The target is an intervening sequence protein from Candidatus Roizmanbacteria: MIRSFRDLEIYNVSFNLMIIIHKEVIKFPLIEKNDLISQMRRASKSIPVNIAEGWAKRVHEKEFKKHLGSALGSANEMEVHLETAKALNYLNKSMSDNLIIKYQRLGGKISNLIKRWKT

The starting binder is a nanobody, numbered sequentially along its chain: QVQLQESGGGLVQAGGSLRLSCAASGRSISNLSSGWFRQAPGKEREFVATILGREDFTYYTDSVKGRFTISRDNAKNTVYLQMNSLKPDDTAVYYCAASQRGSKLLISAEEADYWGQGTQVTVSS

The predicted pose of the binder on its target:
């Protein structure tokens, strides 16, 4: 039973990923503080925030899908940032690949919700 | 009401392996988030590894990545910690923990609702 946005799988997965990202980006070189680190912190937060905002507006199909679209966009953005972090050797290959896969799966789940949602 | 019971601790030489088990009763671990924490003498209890009950979504502290693997067997209602390439710095009492917030990774001790009594792991050279 879904009584709150906190009951949504996509919310909980995105929240857990956001926490992991925040713990991992601290290890990046200081030169990235206002660049890649800042962008990854922002994009990873944007996903659960947009899911929560969209849920509040879910009776209005277009508004919910607009927020879910923003969350999907930020999930795609995180994939690019993680590929960048991997290419620059800021994250080891195993960690990077695992996180990329998780963001891809999250994006798929968000996309499926966008396609199925009707009011 | 959930009860957690650890087993598998002991004395092992550096470079060796141990497998810890955490048998749960009272509720299914499929509805919990589970984790392992450890406490060395004179130090605070620290996070080691966590796993969700329904997905293989895991996370590890940096000092154990690549050496330790958390897993679960929902049919046996048991969580495992496979510890390879053990180092003296891994010496600690290991605690199994669980949280009723089963969809969120258990990374902070403050979020644990249930604790085992602990099992001693000692790694000697």
């Amino acid at each position: 039973m879904i009584r709150s946005f906190r009951d949504l799988e996509i919310y909980n997965v995105s929240f857990n990923l956001m926490i992991i990202i925040h713990k991992e980006v601290i290890k990046f070189p200081l030169i990235e503080k206002n660049d890649l680190i800042s962008q990854m912190r922002r994009a990873s937060k944007s996903i659960p925030v947009n899911i929560a905002e969209g849920w509040a507006k879910r009776v209005h199909e277009k508004e919910f899908k607009k927020h879910l679209g923003s969350a999907l966009g930020s999930a795609n953005e995180m994939e690019v940032h993680l590929e960048t972090a991997k290419a620059l050797n800021y994250l080891n290959k195993s960690m990077s690949d695992n996180l990329i896969i998780k963001y891809q799966r999250l994006g798929g789940k968000i996309s499926n919700l966008i396609k199925r949602w009707k009011t | 009401q959930v009860q957690l019971q650890e087993s598998g601790g002991g004395l092992v030489q550096a470079g060796g392996s141990l497998r810890l088990s955490c048998a749960a009763s009272g509720r299914s671990i499929s509805n919990l988030s589970s984790g392992w924490f450890r406490q060395a003498p004179g130090k605070e209890r620290e996070f080691v590894a966590t796993i969700l009950g329904r997905e293989d979504f895991t996370y590890y502290t940096d000092s154990v990545k690549g050496r330790f693997t958390i897993s679960r067997d929902n049919a046996k209602n048991t969580v495992y910690l496979q510890m390879n390439s053990l180092k003296p710095d891994d010496t600690a009492v290991y605690y199994c923990a669980a949280s009723q917030r089963g969809s969120k990774l258990l990374i902070s001790a403050e979020e644990a609702d249930y604790w085992g009594q602990g099992t001693q792991v000692t790694v000697s050279s």

The site is largely helical. From the binder's CDR2 loop, Phe57 and Tyr59 cover target Leu17, Ile20 and Met95, while Glu55 lies between target Glu9 and Lys109. CDR3 runs past target Asn12, Asn16 and Lys23. All structures and binding changes here are computed, and none is measured in the lab. Each mutant is made from, and compared with, the best binder so far, called the parent.

If we make Ile107→Gln, does the binder hold the target any differently?

Prediction: Yes, far more weakly. In the parent, this CDR3 isoleucine rests against target Lys23, and the mutant has no reliable pose. Polar glutamine may be a poor partner for the greasy stem of that lysine.

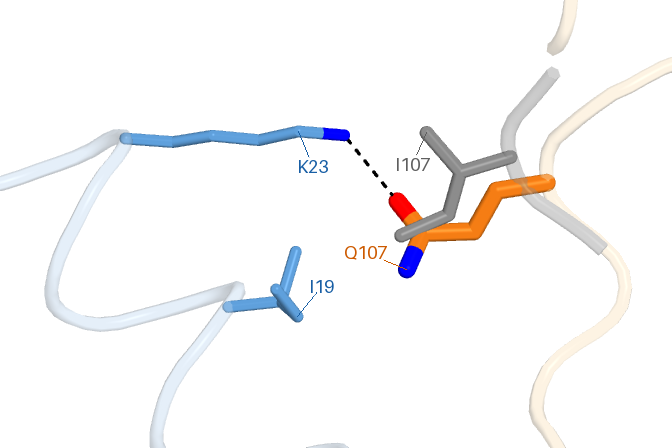
Ile107→Gln near target Ile19 and Lys23, with the old side chain gray, the new one orange and target residues blue. Here and below, any dashes link polar atoms that lie close in one sampled model; the discussion ignores those that don't recur across predictions.

Is the Glu55→Asn mutant a stronger or weaker binder than the parent?

Prediction: Much weaker. Glu55 forms a salt bridge with target Lys109 but sits near the like charge of target Glu9. Asparagine can neither repel nor pair by charge, and no dependable pose emerges. Perhaps it gives up an anchor without supplying another.

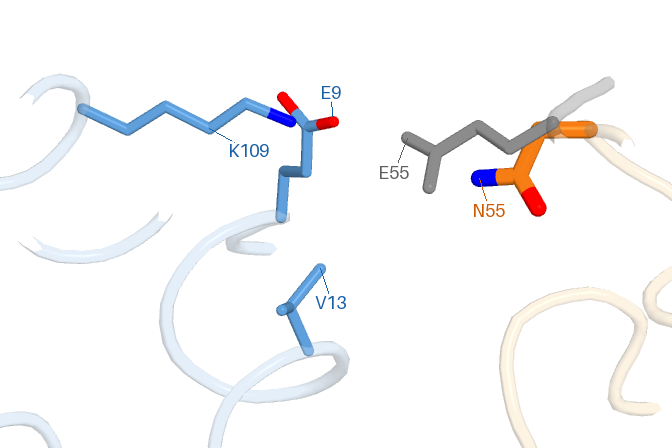
Glu55→Asn beside target Glu9, Val13 and Lys109.

Are Leu52→Glu, Phe57→Leu and Lys104→Thr together good or bad news for binding?

Prediction: Bad news, as binding falls. CDR2 position 52 only grazes target Asn16, before and after. Leu57 keeps most of the ring's contacts but loses target Leu17, and CDR3 position 104 leaves target Phe15. Reduced packing could explain the drop, though no single mutation can be blamed.

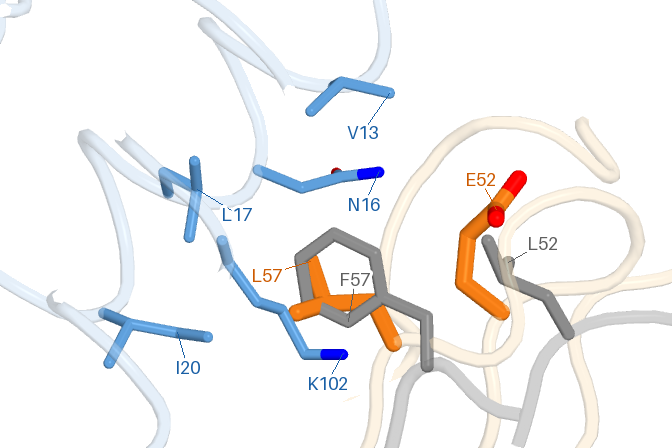
Phe57→Leu and Leu52→Glu with target Val13, Asn16, Leu17, Ile20 and Lys102.

How would you describe the impact of Tyr59→Val, Leu105→Gln and Ile107→Trp on binding?

Prediction: Strongly negative, most likely. The parent's Tyr59 covers target Ile20 and Met95 and hydrogen-bonds to target Glu24, while Leu105 in CDR3 lies on target Asn16 and Ile20. Shrinking one, making the other polar and adding bulk at 107 leaves no credible pose. Their separate costs are unknown.

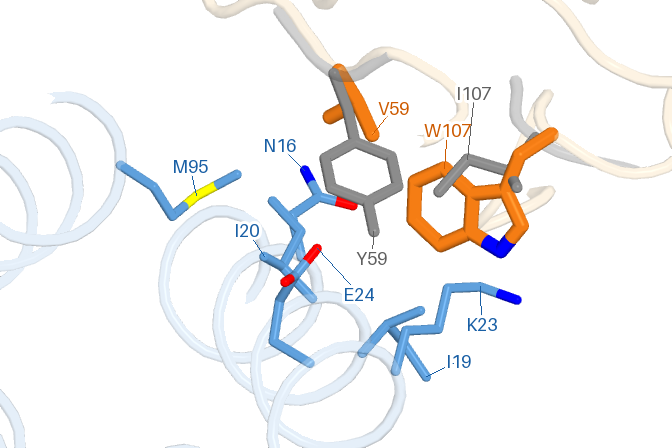
Tyr59→Val and Ile107→Trp laid onto the parent's pose, near target Ile20, Lys23, Glu24 and Met95.

Does binding go up, go down or stay flat after Leu52→Phe?

Prediction: Down sharply. Leu52 hardly meets target Asn16, yet the mutant has no trustworthy pose. Contacts do not explain this, though leucine may help shape CDR2.

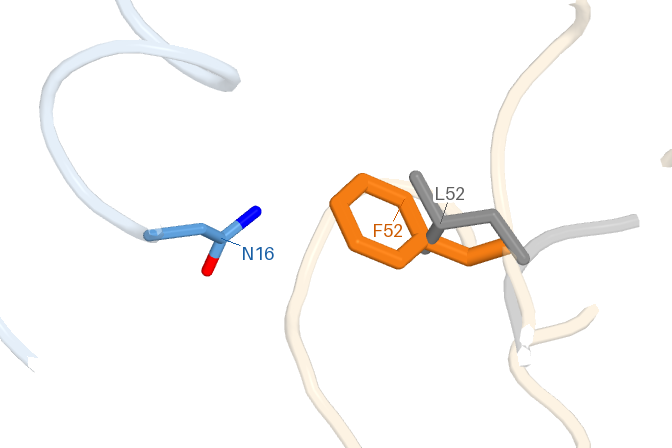
Leu52→Phe beside target Asn16.

If we swap in Phe57→Leu, Tyr59→Asn and Leu105→Gln, does the binder's hold change?

Prediction: Yes, it loosens greatly. All three original side chains touch target Ile20, and without them the model finds no convincing pose. Losing two rings and a leucine plausibly strips that hydrophobic patch of its cover.

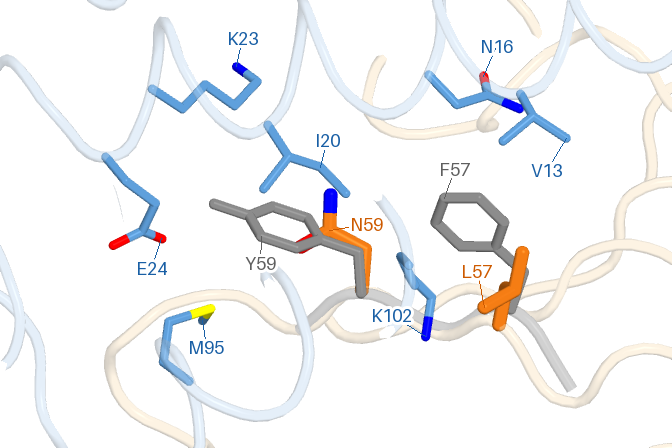
Phe57→Leu and Tyr59→Asn laid onto the parent's pose, around target Asn16, Ile20, Met95 and Lys102.

Is the Glu55→Trp mutant stronger or weaker than the parent?

Prediction: Stronger. The salt bridge to target Lys109 goes, as does the repulsion from target Glu9, and the broad indole ring lies against target Glu9 and Asn12. The pose shifts: binder Arg54 pairs with target Asp7, the backbone of binder Thr58 bonds to target Lys102, and framework Asp62 trades target Lys27 for Asn92. Since asparagine also removes the charge, the added packing probably matters. This mutant becomes the parent.

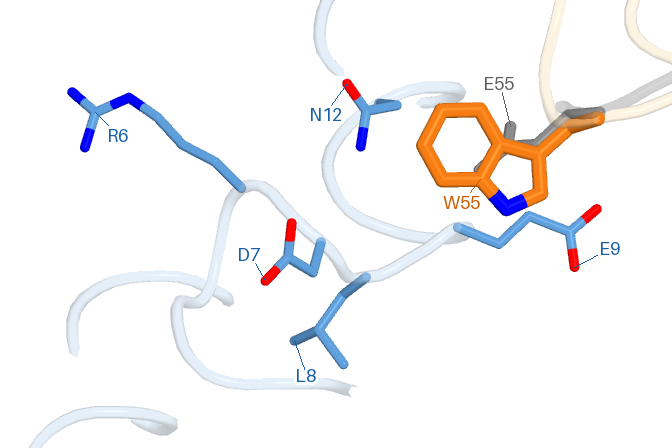
Glu55→Trp near target Asp7, Glu9 and Asn12, with the old binder laid onto the new pose.

Is Ser103→Asn good or bad news for binding?

Prediction: Good news, as binding rises. Either CDR3 residue makes a backbone hydrogen bond with target Asn16. Elsewhere, binder Phe57 regains a contact with target Ile20 that the shift had removed, and binder Lys65 leaves target Asn98. These small changes give no clear cause. Asn103 is carried forward.

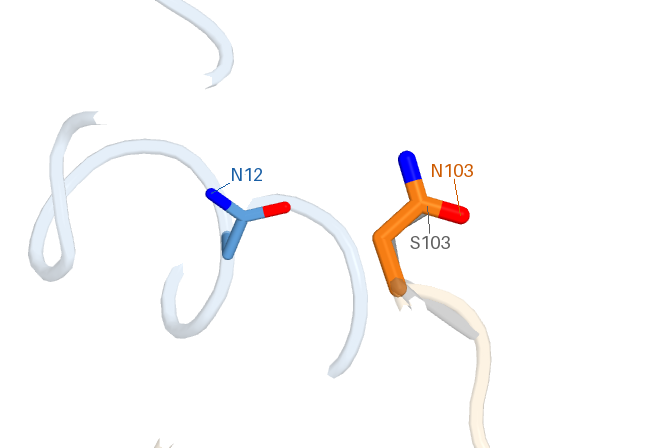
Ser103→Asn beside target Asn12.

What impact does Tyr59→Gln have on binding?

Prediction: Negligible, most likely. Glutamine still reaches target Ile20 but gives up target Met95 and the hydrogen bond to target Glu24. That bond therefore looks dispensable in this pose. The parent keeps tyrosine.

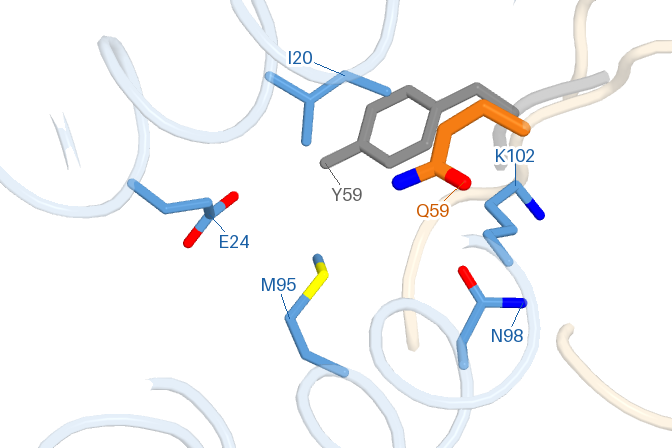
Tyr59→Gln with target Ile20, Glu24 and Met95.

Is binding up, down or flat after Asn103→Arg?

Prediction: Flat. Arginine keeps the backbone bond to target Asn16 and adds a salt bridge with Asp7, a hydrogen bond to the Arg6 backbone and packing on Asn12. The cost of ordering and desolvating a long, charged side chain may cancel those gains. Asn103 stays.

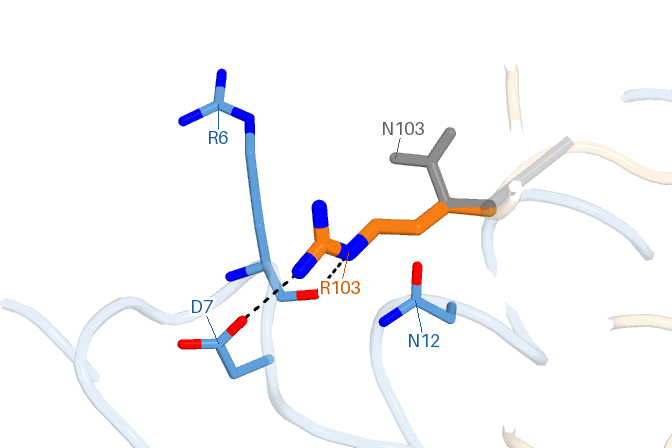
Asn103→Arg with target Arg6, Asp7 and Asn12.

With Leu105→Phe, does the binder hold on any differently?

Prediction: Yes, it loses some hold. The ring keeps leucine's backbone bond and packing at target Asn16 and also reaches target Ile20. However, binder Phe57 loses both of those residues, and binder Leu52 loses target Asn16. The larger side chain seems to crowd its neighbors, and Leu105 stays.

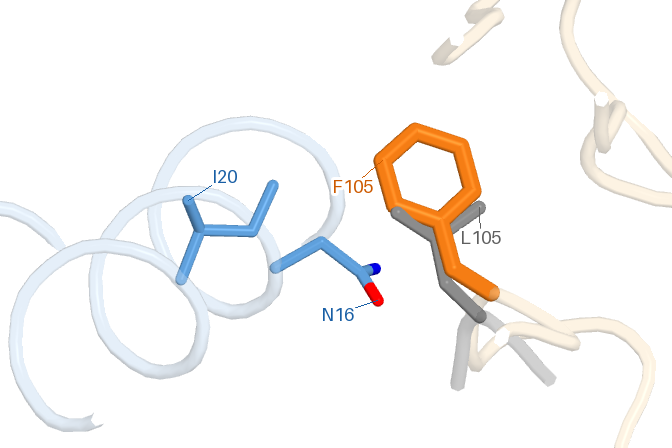
Leu105→Phe against target Asn16 and Ile20.

Is the mutant with Asn31→Asp, Thr58→Ala and Tyr59→Phe stronger or weaker than the parent?

Prediction: Stronger. Position 31, in CDR1, has no lasting target contact either way. Ala58 preserves the bond to target Lys102, which uses the binder's backbone. Phe59 still covers target Ile20 and Met95, without the hydroxyl that bonded to target Glu24. A plain ring may suit this greasy patch, but the credit cannot be divided. All three mutations enter the parent.

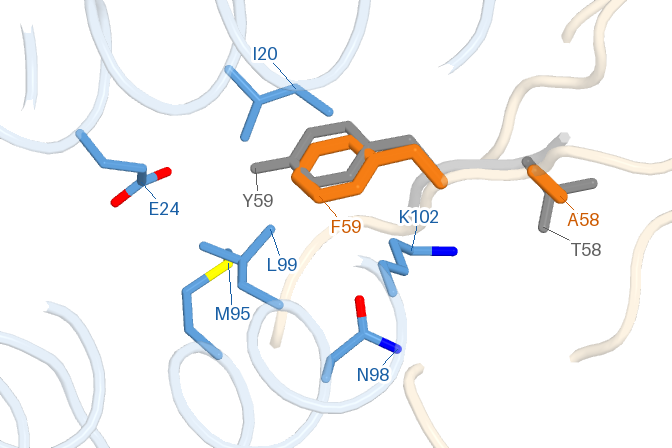
Tyr59→Phe and Thr58→Ala near target Ile20, Glu24, Met95 and Lys102.

Is Trp55→Thr good or bad news for binding?

Prediction: Very bad news, as binding drops steeply. Threonine only brushes target Glu9 and no longer packs against target Asn12, and binder Arg54 loses its salt bridge with target Asp7. The large ring apparently steadies this stretch of CDR2, and it stays.

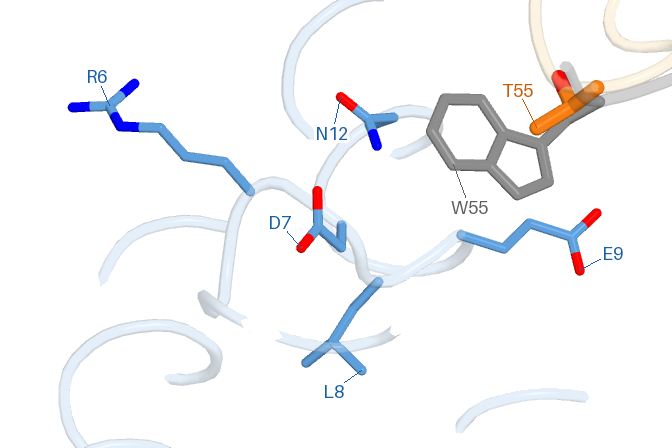
Trp55→Thr with target Asp7, Glu9 and Asn12.

How would you describe the impact of Leu52→Asn, Arg54→Asn and Phe59→Leu?

Prediction: Negative, most likely. Position 52 remains marginal to the interface, Asn54 cannot form the salt bridge with target Asp7, and Leu59 leaves target Ile20 and Met95 for Lys23. The pose moves, giving binder Trp55 new contacts but breaking the hydrogen bonds of binder Ala58 and Asp62. Any of the three mutations could contribute.

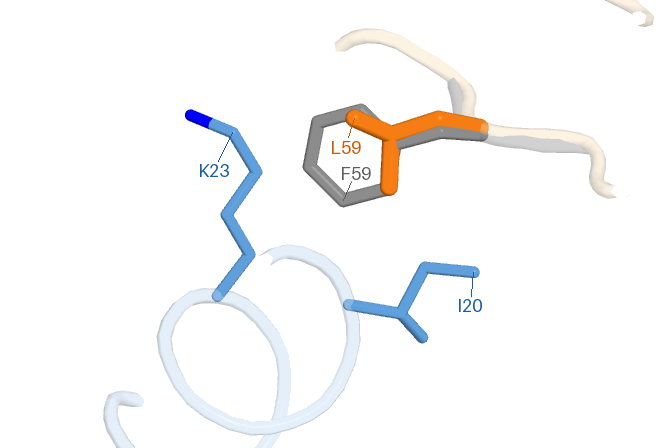
Phe59→Leu near target Ile20 and Lys23, with the old binder laid onto the new pose.

Does binding go up, go down or stay flat after Leu52→Glu?

Prediction: Far down. Leucine makes only glancing contact with target Asn16, yet glutamate leaves no reliable pose. A structural role for Leu52 is again plausible, although the earlier triple mutant containing Glu52, made from a different parent, does retain a pose.

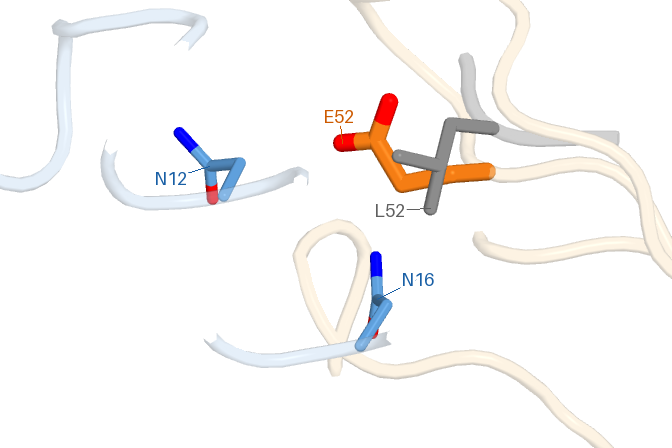
Leu52→Glu near target Asn12 and Asn16.

If we swap in Phe59→Ala, does the binder's hold change?

Prediction: Yes, it weakens. Alanine scarcely reaches target Ile20 and loses target Met95. Since glutamine is tolerated here in an earlier parent, reaching Ile20 may matter more than having a ring. Phe59 stays.

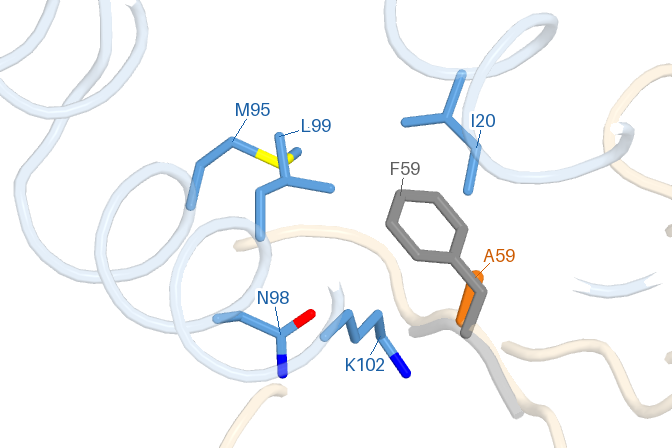
Phe59→Ala with target Ile20 and Met95.

The best design carries Asn31→Asp, Glu55→Trp, Thr58→Ala, Tyr59→Phe and Ser103→Asn. It has a confidently modelled interface and is predicted to bind far better than the start: QVQLQESGGGLVQAGGSLRLSCAASGRSISDLSSGWFRQAPGKEREFVATILGRWDFAFYTDSVKGRFTISRDNAKNTVYLQMNSLKPDDTAVYYCAASQRGNKLLISAEEADYWGQGTQVTVSS

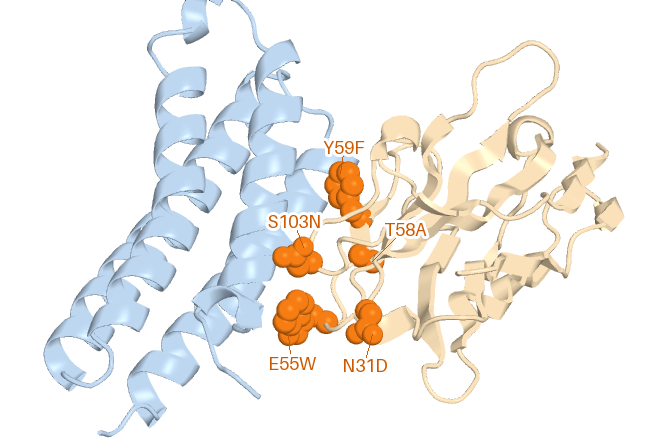
The final complex, with the target pale blue, the binder pale orange and side chains that differ from the start as orange spheres.

For this target, the predictions favor broad packing from CDR2. Binder position 55 does best with tryptophan against target Glu9 and Asn12, alongside Arg54 paired with target Asp7. Phe57 covers target Val13, Leu17 and Lys102, although it is never tested alone. Position 59 needs enough length to pack against target Ile20, and phenylalanine also reaches target Met95. Alanine suffices at 58, where the backbone bonds to target Lys102.

In CDR3, the predictions favor asparagine or arginine at 103 and leucine at 105, both positions making backbone hydrogen bonds with target Asn16. In the framework, Asp62 and Lys65 meet target Asn92, Met95 and Asn98.

They disfavor small polar residues at 55, alanine at 59, phenylalanine at 105 and, at least in the starting pose, glutamine at 107. They also favor leaving Leu52 alone, however little of the target it touches. Extra contacts do not by themselves improve predicted binding, especially when they displace a neighbor's.